Reading a nanobody interface, one variant at a time

The starting design is a 118-residue nanobody (VHH), modelled with its CDR loops and part of its framework against a mostly helical face of its target. That target is a DprA winged helix domain-containing protein from an unclassified Boseongicola, and the sequence may cover just one domain. Every structure and every effect described here comes from computer prediction, with nothing measured.

Target sequence: MDALDALEIATAYLRAAAPEFTVKDFSMNTGLNLDLATVTLDALASIGALEAGVGKGWDRSYVIKNRPSQRHGSF

Starting design: EVQLQESGGGLVQAGGSLRLSCAASGSTSSIGYSGWYRQAPGKQREVVAVITRRGVTYYVDSVKGRFTISRDNAKNTVYLQMNSLKPEDTAVYYCNVGLRGNINDEEWGKGTLVTVSS

Predicted structure:
């Protein structure tokens, strides 16, 4: 699975996920390993889809920002 | 600018099978991933299966080995083959597509009811 597929799976999963979650929760639910999950979630945070919290590794947390009904921005 | 129509839901006995279809129309070249979600009464909507633009699939653990997502690009249709159905699979099933170029661009179908009796 490459990074583009991981991003699409993450995006699709997050459409119905709890608004706050850890890398552990995300990895277990998507089947993405720790490294790919972390890179994918940090990419989503860098474009403003998520807010990254504190913690490292499995305990790193994220909050979903602005559900899809919001005004669209470019990457 | 993409419209989605689900079909194939209904009443089926436990152990039975159904195939759901999601026909897309409009600007279908914009579609990236396609997915199936479900919502049981009183519960939050959950992801069931996803197929990426490049054909990589994802399934929630509770349906692995029983459900199969597939796509027919010539018909702009995504399918969910549901085998070995259980009463806990009872829900309204929704089709969703993500649009390329913007993570916030998506379209949802209206849903199709699946009822699995014991």
């Amino acid at each position: 699975m490459d990074a583009l597929d991981a991003l699409e799976i993450a995006t699709a999963y997050l459409r119905a996920a709890a608004p706050e979650f850890t890398v552990k929760d995300f990895s277990m639910n998507t089947g993405l390993n720790l490294d790919l999950a972390t890179v994918t979630l940090d990419a989503l945070a860098s474009i403003g889809a998520l807010e990254a919290g504190v913690g490292k590794g499995w305990d790193r947390s994220y909050v979903i920002k602005n559900r899809p009904s919001q005004r669209h921005g470019s990457f | 600018e993409v419209q989605l129509q689900e079909s194939g839901g209904g009443l089926v006995q436990a152990g039975g099978s159904l195939r759901l279809s999601c026909a897309a129309s409009g600007s279908t070249s914009s579609i990236g991933y396609s997915g199936w979600y479900r919502q049981a009464p009183g519960k939050q909507r959950e992801v069931v299966a996803v197929i990426t633009r490049r054909g990589v699939t994802y399934y929630v653990d509770s349906v692995k080995g029983r459900f199969t997502i597939s796509r027919d690009n010539a018909k702009n249709t995504v399918y969910l083959q549901m085998n070995s159905l259980k009463p806990e699979d009872t829900a309204v099933y929704y089709c969703n597509v993500g649009l390329r170029g913007n993570i916030n661009d998506e379209e949802w179908g209206k849903g199709t009811l699946v009822t699995v009796s014991s």

Numbering runs sequentially along each chain, without an antibody numbering scheme. The binder's CDR2 lies over target D2, D5, E8 and I9 and reaches N29 and T30. Binder Y33 in CDR1 and framework Y37 meet the helix around target A12 and R15, while framework V47 rests on target Y13. CDR3 and framework W108 also contact target R15, and CDR3 extends to target I47 and A49. Each variant is made from the best design so far and compared with it.

1. Binder Y33 packs against target E8, T11 and A12 and hydrogen-bonds to R15. Would Y33D tighten or loosen the predicted grip on the target? Result: Loosen it greatly, so the starting design stays. The model finds no reliable pose. Aspartate probably cannot cover the helix as the ring does, and it brings a negative charge near target E8.

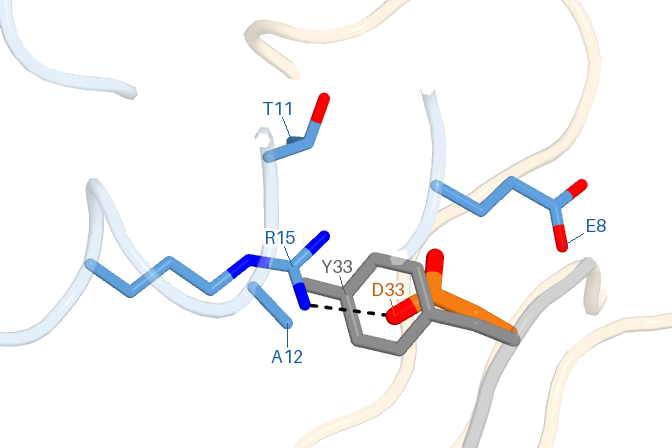
Y33D near target E8, T11, A12 and R15, with the old side chain gray, the new one orange and target residues blue. These views use one predicted model apiece and draw its polar contacts as dashes; only those that persist from model to model count as bonds in the text.

2. Binder R54 in CDR2 forms a salt bridge with target D2, and binder D105 in CDR3 only grazes R15. Should we expect R54Y with D105E to leave binding intact, or change it? Result: Change it, much for the worse in the prediction, and neither is kept. No dependable pose emerges. Losing the positive partner for target D2 is a plausible cause, but the two replacements are not tested separately.

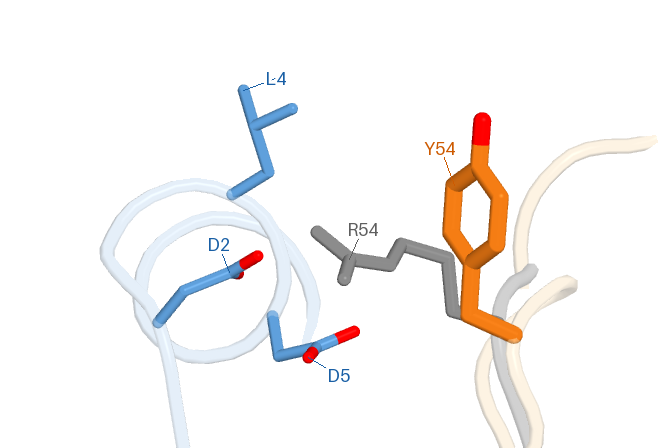
R54Y beside target D2, L4 and D5, with the variant laid onto the earlier design's pose.

3. Binder V50 in CDR2 rests on target A12. How is modelled binding affected by V50I? Result: It isn't, really, and valine stays. Isoleucine touches target I9 as well as A12, and binder Y94 picks up a contact with target F75. This nonpolar spot seems to have room for one more carbon without rewarding it.

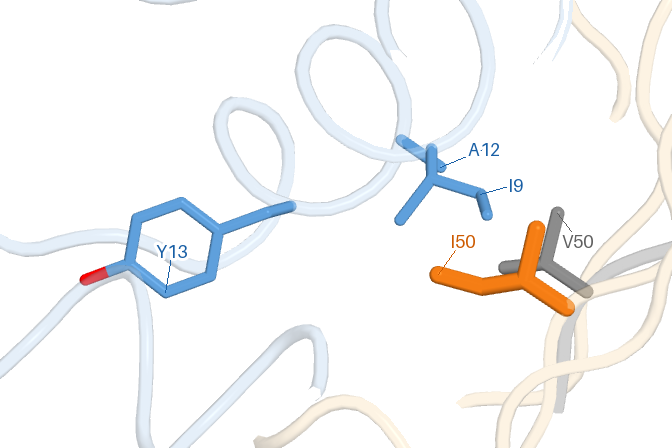
V50I with target I9, A12 and Y13.

4. Binder T52 in CDR2 hydrogen-bonds to target D5 and packs against D5, E8 and I9. Does T52R help or hurt predicted binding? Result: It hurts badly and is dropped. The model cannot place this binder with confidence. Arginine would seem to suit the acidic neighbors, but threonine sits close against the helix, where a long side chain probably has no room.

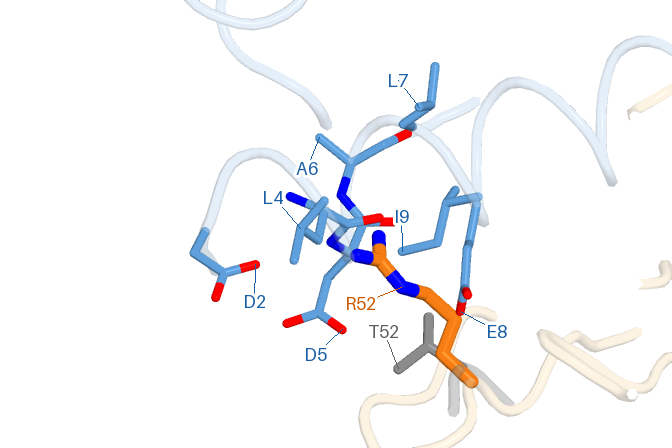
T52R near target D5, E8 and I9, with the variant laid onto the earlier design's pose.

5. In CDR3, binder I103 packs against target T11, I47 and A49, and its backbone hydrogen-bonds to R15. Binder D105 brushes R15. What do I103V and D105A together do to computed affinity? Result: Affinity is predicted to increase, and both are carried forward. V103 keeps the backbone bond and now packs against target L44 and I47, while A105 still only brushes R15. Binder R54 also gains contact with target D5. Valine may fit the hydrophobic patch better, or shedding a little-used charge may help, but the credit belongs to the pair.

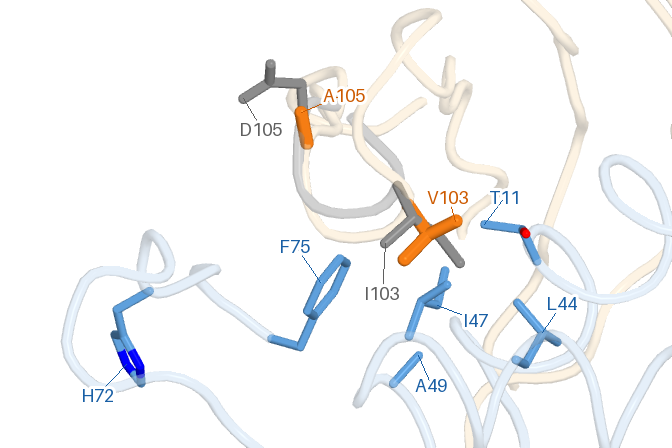
I103V and D105A, with target residues including T11, L44, I47 and A49.

6. Binder E106 in CDR3 lies against target R15 and forms a salt bridge with it. Would E106D tighten or loosen the modelled grip? Result: Tighten it, and D106 joins the best design so far. Aspartate makes the same packing contact and salt bridge, so the contacts do not explain the gain. Possibly the shorter side chain gives up less freedom when it pairs with the arginine.

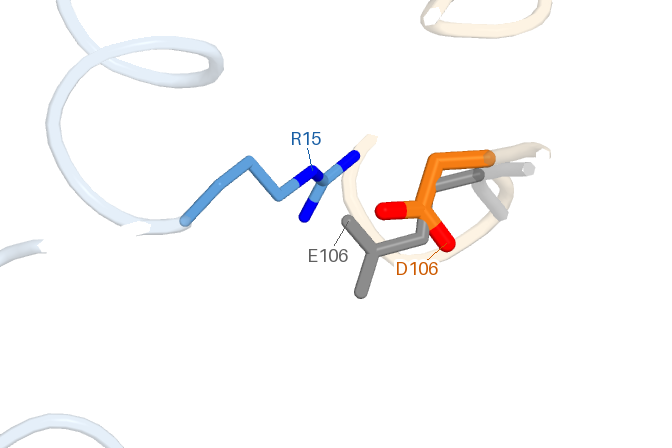
E106D beside target R15.

7. Binder V50 still sits on target A12. Should we expect V50R to leave binding intact, or change it? Result: Change it, with a large predicted loss, so valine remains. No convincing pose is found. A site that tolerates isoleucine is probably too confined and too nonpolar for a long, charged side chain.

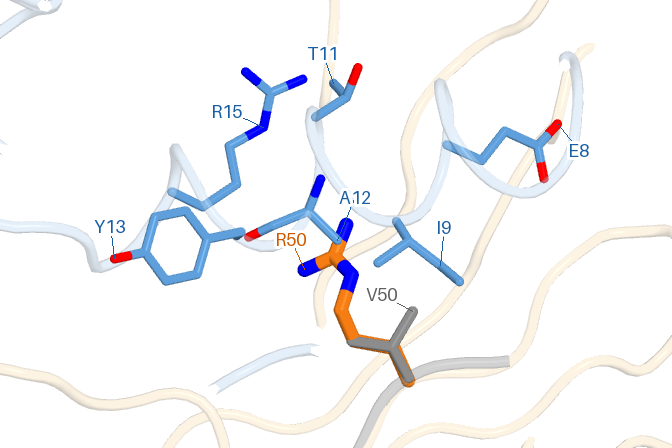
V50R near target I9, A12, Y13 and R15, with the variant laid onto the earlier design's pose.

8. Binder R54 pairs with the negative charge of target D2. How is predicted binding affected by R54K? Result: Hardly at all, and arginine stays. Lysine keeps the salt bridge and packs against target D2 and D5, while the backbone of binder A105 gains a hydrogen bond to target R15. Either long, positive side chain appears to serve at this acidic end of the target.

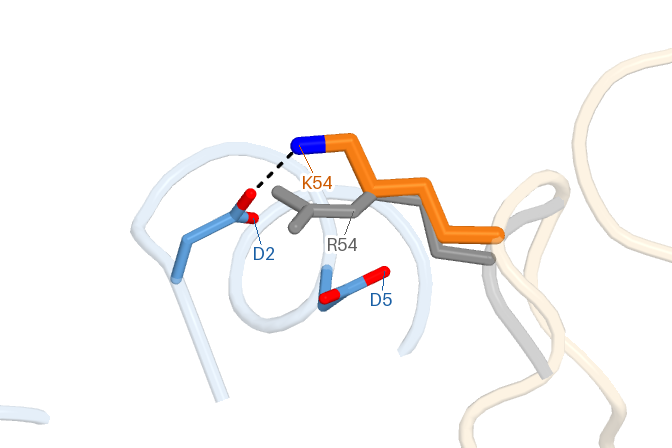
R54K with target D2 and D5.

9. Binder Y33 covers target E8, T11 and A12 and hydrogen-bonds to R15, whereas binder G55 in CDR2 has no consistent target contact. Does Y33F with G55D help or hurt in the model? Result: The pair hurts severely and is discarded. F33 keeps the packing and touches target R15 but cannot hydrogen-bond to it, although binder N96 and the V97 backbone now do. D55 finds no steady partner. The missing hydroxyl may matter, or aspartate may strain the loop and add negative charge near an acidic surface. This variant cannot separate those explanations.

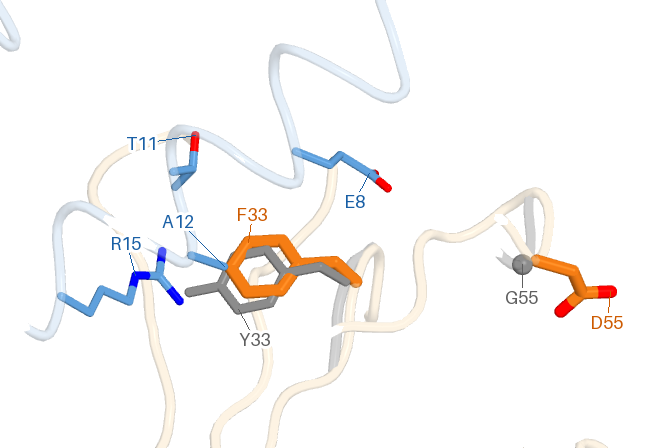
Y33F and G55D, with target E8, T11, A12 and R15.

10. Binder T52 sits against target D5, E8 and I9, with a hydrogen bond to D5. What is the effect of T52D on computed affinity? Result: Predicted affinity falls steeply, and threonine is retained. The binder shifts, leaving D52 only just in reach of target I9 and A12. Binder Y33 loses target E8, and binder Y37 trades its bond to the A12 backbone for one to R15. Repulsion from target D5 and E8 is the likely cause. Taken with T52R, this suggests a site for a small, neutral side chain.

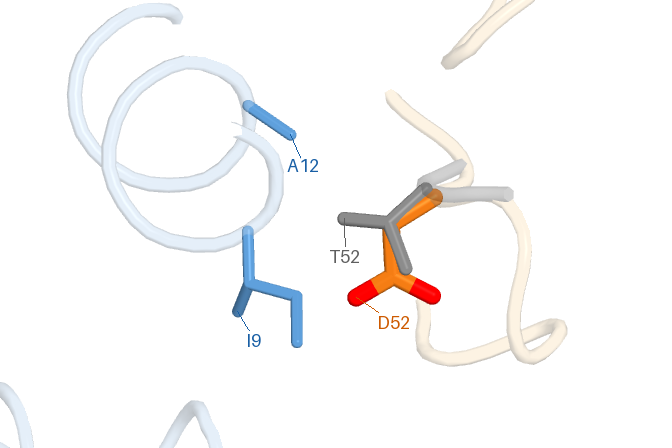
T52D near target I9 and A12, with the old binder laid onto the new pose.

11. Binder Y33 contacts target E8, T11, A12 and R15, and the backbone of binder R53 in CDR2 hydrogen-bonds to E8. Would Y33I with R53H tighten or loosen the predicted grip? Result: Loosen it a great deal, and both are set aside. The model settles on no trustworthy pose. Isoleucine lacks tyrosine's flat ring and hydroxyl, and histidine gives up most of the positive charge near target E8, so either could contribute.

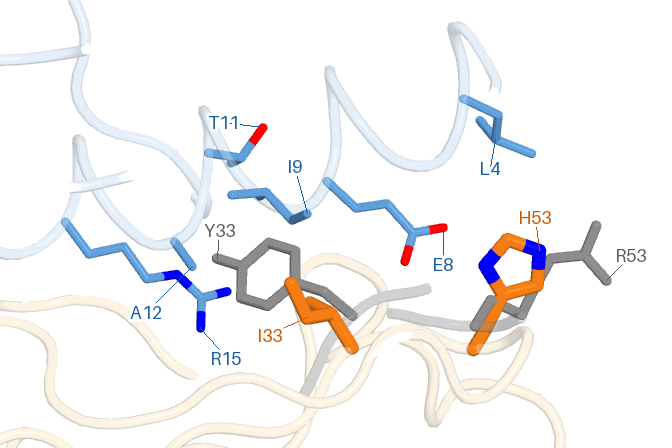
Y33I and R53H, with target residues including E8, T11, A12 and R15.

12. Binder G32 in CDR1 makes only glancing contact with target E8. Should we expect G32L to leave binding intact, or change it? Result: Change it, for the worse according to the model, so glycine stays. Leucine makes no more of target E8 than glycine does. Binder V103 loses target L44, although binder V47 gains target Y13 and binder R54 gains a salt bridge with target D5. The contacts give no clear cause, but glycine may allow a loop shape that leucine disfavors.

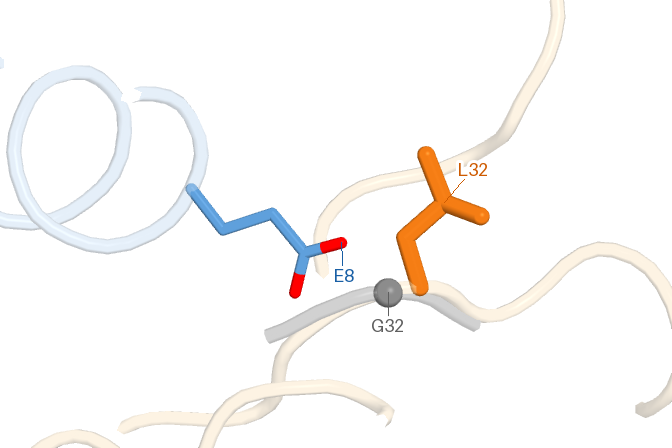
G32L beside target E8.

13. Binder N96 at the base of CDR3 lightly touches target R15. How is modelled binding affected by N96E? Result: Very negatively, and asparagine stays. Glutamate forms a salt bridge with target R15, but the pose moves. Binder Y33 and the V103 backbone both lose their hydrogen bonds to R15, and V103 leaves target L44. The new charge pair seems to come at the expense of a better arrangement around the arginine.

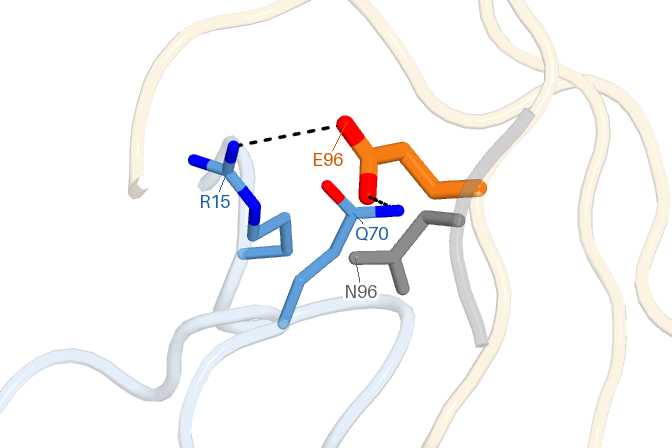
N96E with target R15 and Q70.

14. The ring of binder Y33 lies over target E8, T11 and A12, with a hydrogen bond to R15. Does Y33K help or hurt predicted binding? Result: It hurts greatly and is not kept. No pose can be assigned with confidence. Lysine could in principle pair with target E8, but it has no ring and brings positive charge toward R15. Since aspartate also fares poorly here, tyrosine's shape and hydrogen bonding probably matter more than either charge.

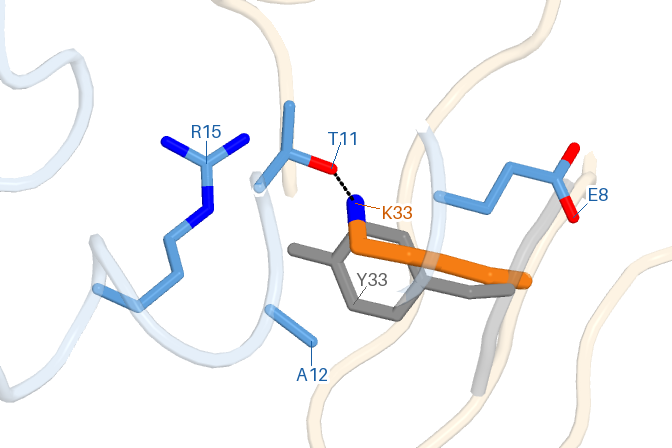
Y33K near target E8, T11, A12 and R15.

15. Binder Y58 in CDR2 packs against target I9 and T30 in the best design so far. What does Y58R do to computed affinity? Result: Affinity is predicted to rise, and R58 is carried forward. Arginine keeps the contact with target I9, adds Y13 and hydrogen-bonds to the T30 backbone. Binder V47 and V50 also gain contact with target Y13. The long side chain probably suits this spot because it can pack along nonpolar and aromatic surfaces while its tip reaches a backbone oxygen.

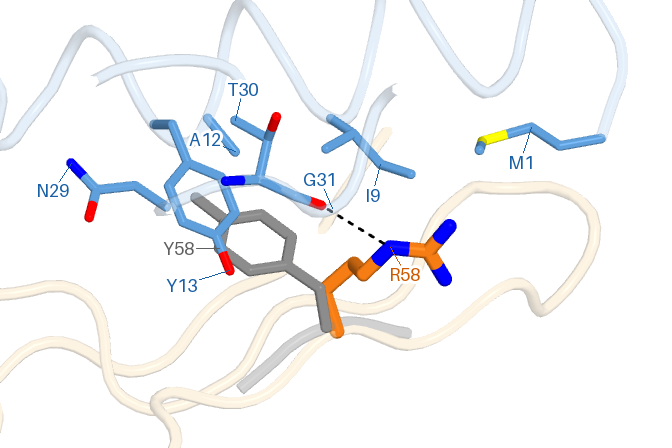
Y58R, with target residues including I9, Y13, N29 and T30.

16. Binder G32 skims target E8, and binder N96 skims target R15. Would G32D with N96G tighten or loosen the modelled grip? Result: Loosen it sharply, and neither is adopted. D32 presses against target E8, bringing like charges together, while G96 still hardly meets R15. Target R15 gains hydrogen bonds to the backbones of binder V97 and E107 but loses those to Y33 and V103, along with the packing of D106. Repulsion and a more flexible CDR3 base are both plausible causes, in unknown shares.

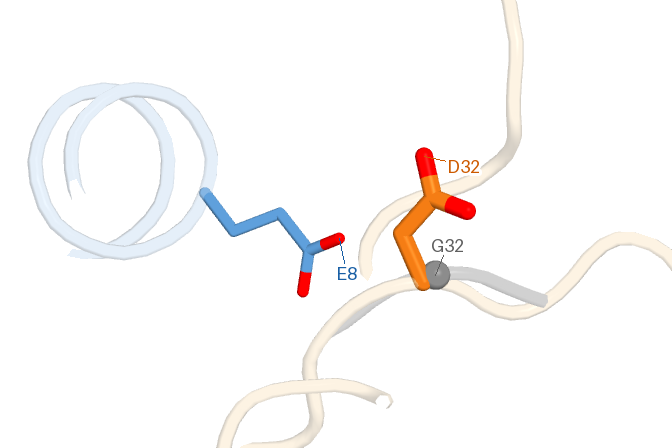
G32D beside target E8.

17. Binder Y59 in CDR2 has slight contact with target Y13. Binder V103 packs against target L44 and I47 and bonds to R15 through its backbone. Should we expect Y59D with V103D to leave binding intact, or change it? Result: Change it, with a far poorer prediction, so both are dropped. The binder moves, D59 has no lasting contact, and D103 only grazes target S69. Binder R58 loses its hold on target Y13 and T30. A charge is probably unwelcome on the hydrophobic L44 and I47 patch, though Y59D may share the blame.

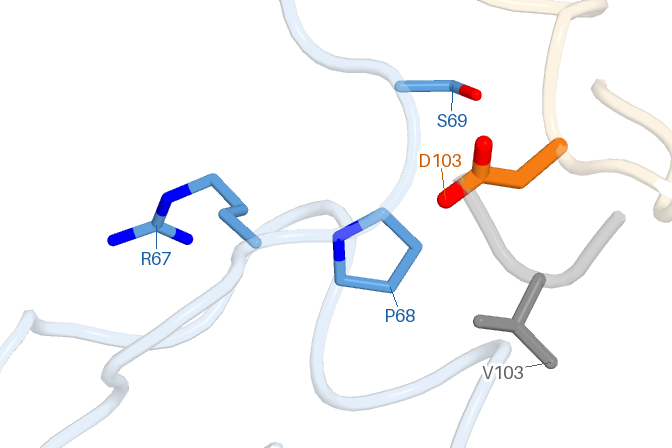
V103D near target R67, P68 and S69, with the old binder laid onto the new pose.

18. Binder V50 now packs against target A12 and Y13, and binder D106 lies against target R15 in a salt bridge. How is predicted binding affected by V50F with D106E? Result: Very negatively, and neither is kept. F50 touches target I9 and A12, and E106 keeps the salt bridge. Binder positions 47, 50 and 58 all lose target Y13, while binder R45 and Y94 gain target F75. The bulky ring may disrupt the packing around Y13, but D106E also undoes an earlier gain, so the loss cannot be assigned to V50F alone.

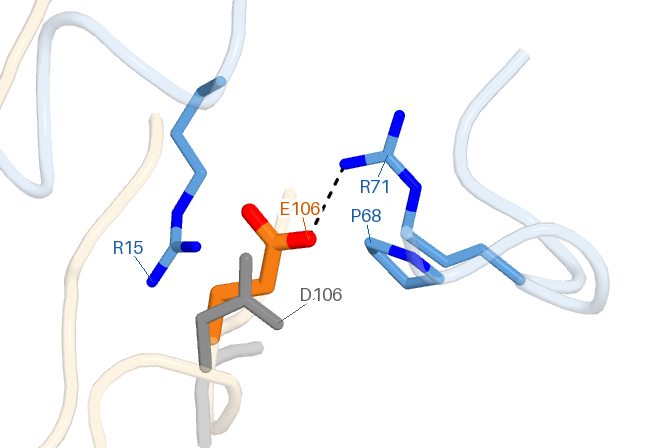
D106E with target R15, P68 and R71.

The best design overall is variant 15, which carries Y58R, I103V, D105A and E106D. It is predicted to bind far better than the starting design, and its interface is modelled with confidence.

Final design: EVQLQESGGGLVQAGGSLRLSCAASGSTSSIGYSGWYRQAPGKQREVVAVITRRGVTRYVDSVKGRFTISRDNAKNTVYLQMNSLKPEDTAVYYCNVGLRGNVNADEWGKGTLVTVSS

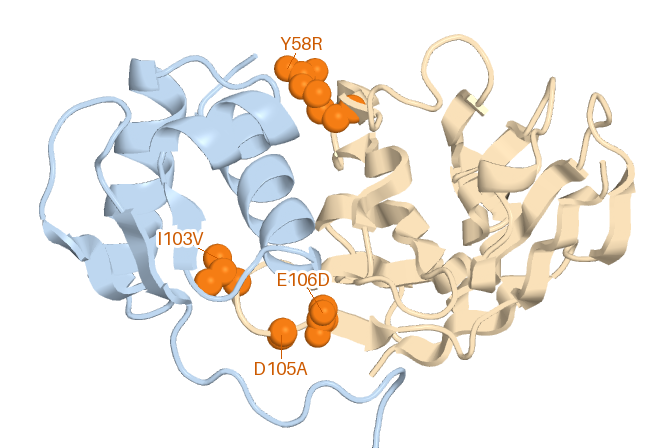
The whole final complex, with the target pale blue, the binder pale orange and the side chains that differ from the start shown as orange spheres.

The predictions favor a binder that surrounds target R15 while covering the helix from D5 to A16. In the final model, binder Y33 and the V103 backbone hydrogen-bond to R15, D106 forms a salt bridge with it, R45 bonds to its backbone, and Y37 and W108 pack against it. Tyrosine is the favored residue at binder position 33, and aspartate is preferred to glutamate at 106.

At the acidic end of the target, the predictions favor small, neutral threonine at binder position 52 and arginine or lysine at 54, with R53 forming a salt bridge to target E8. The nonpolar surfaces suit modest aliphatic side chains: valine or isoleucine at 50 over target A12, and valine at 103 against target L44 and I47, a choice supported only together with alanine at 105. Arginine at 58 usefully links target I9, Y13 and the T30 backbone.

The predictions argue against charged residues at binder positions 33 and 52, arginine at 50 and replacing the glycine at 32. On the evidence of paired replacements only, they also discourage a bulky ring at 50 and an acid at 103. Even a new salt bridge, like that of glutamate at 96, is disfavored when it disturbs the existing hydrogen bonds to target R15.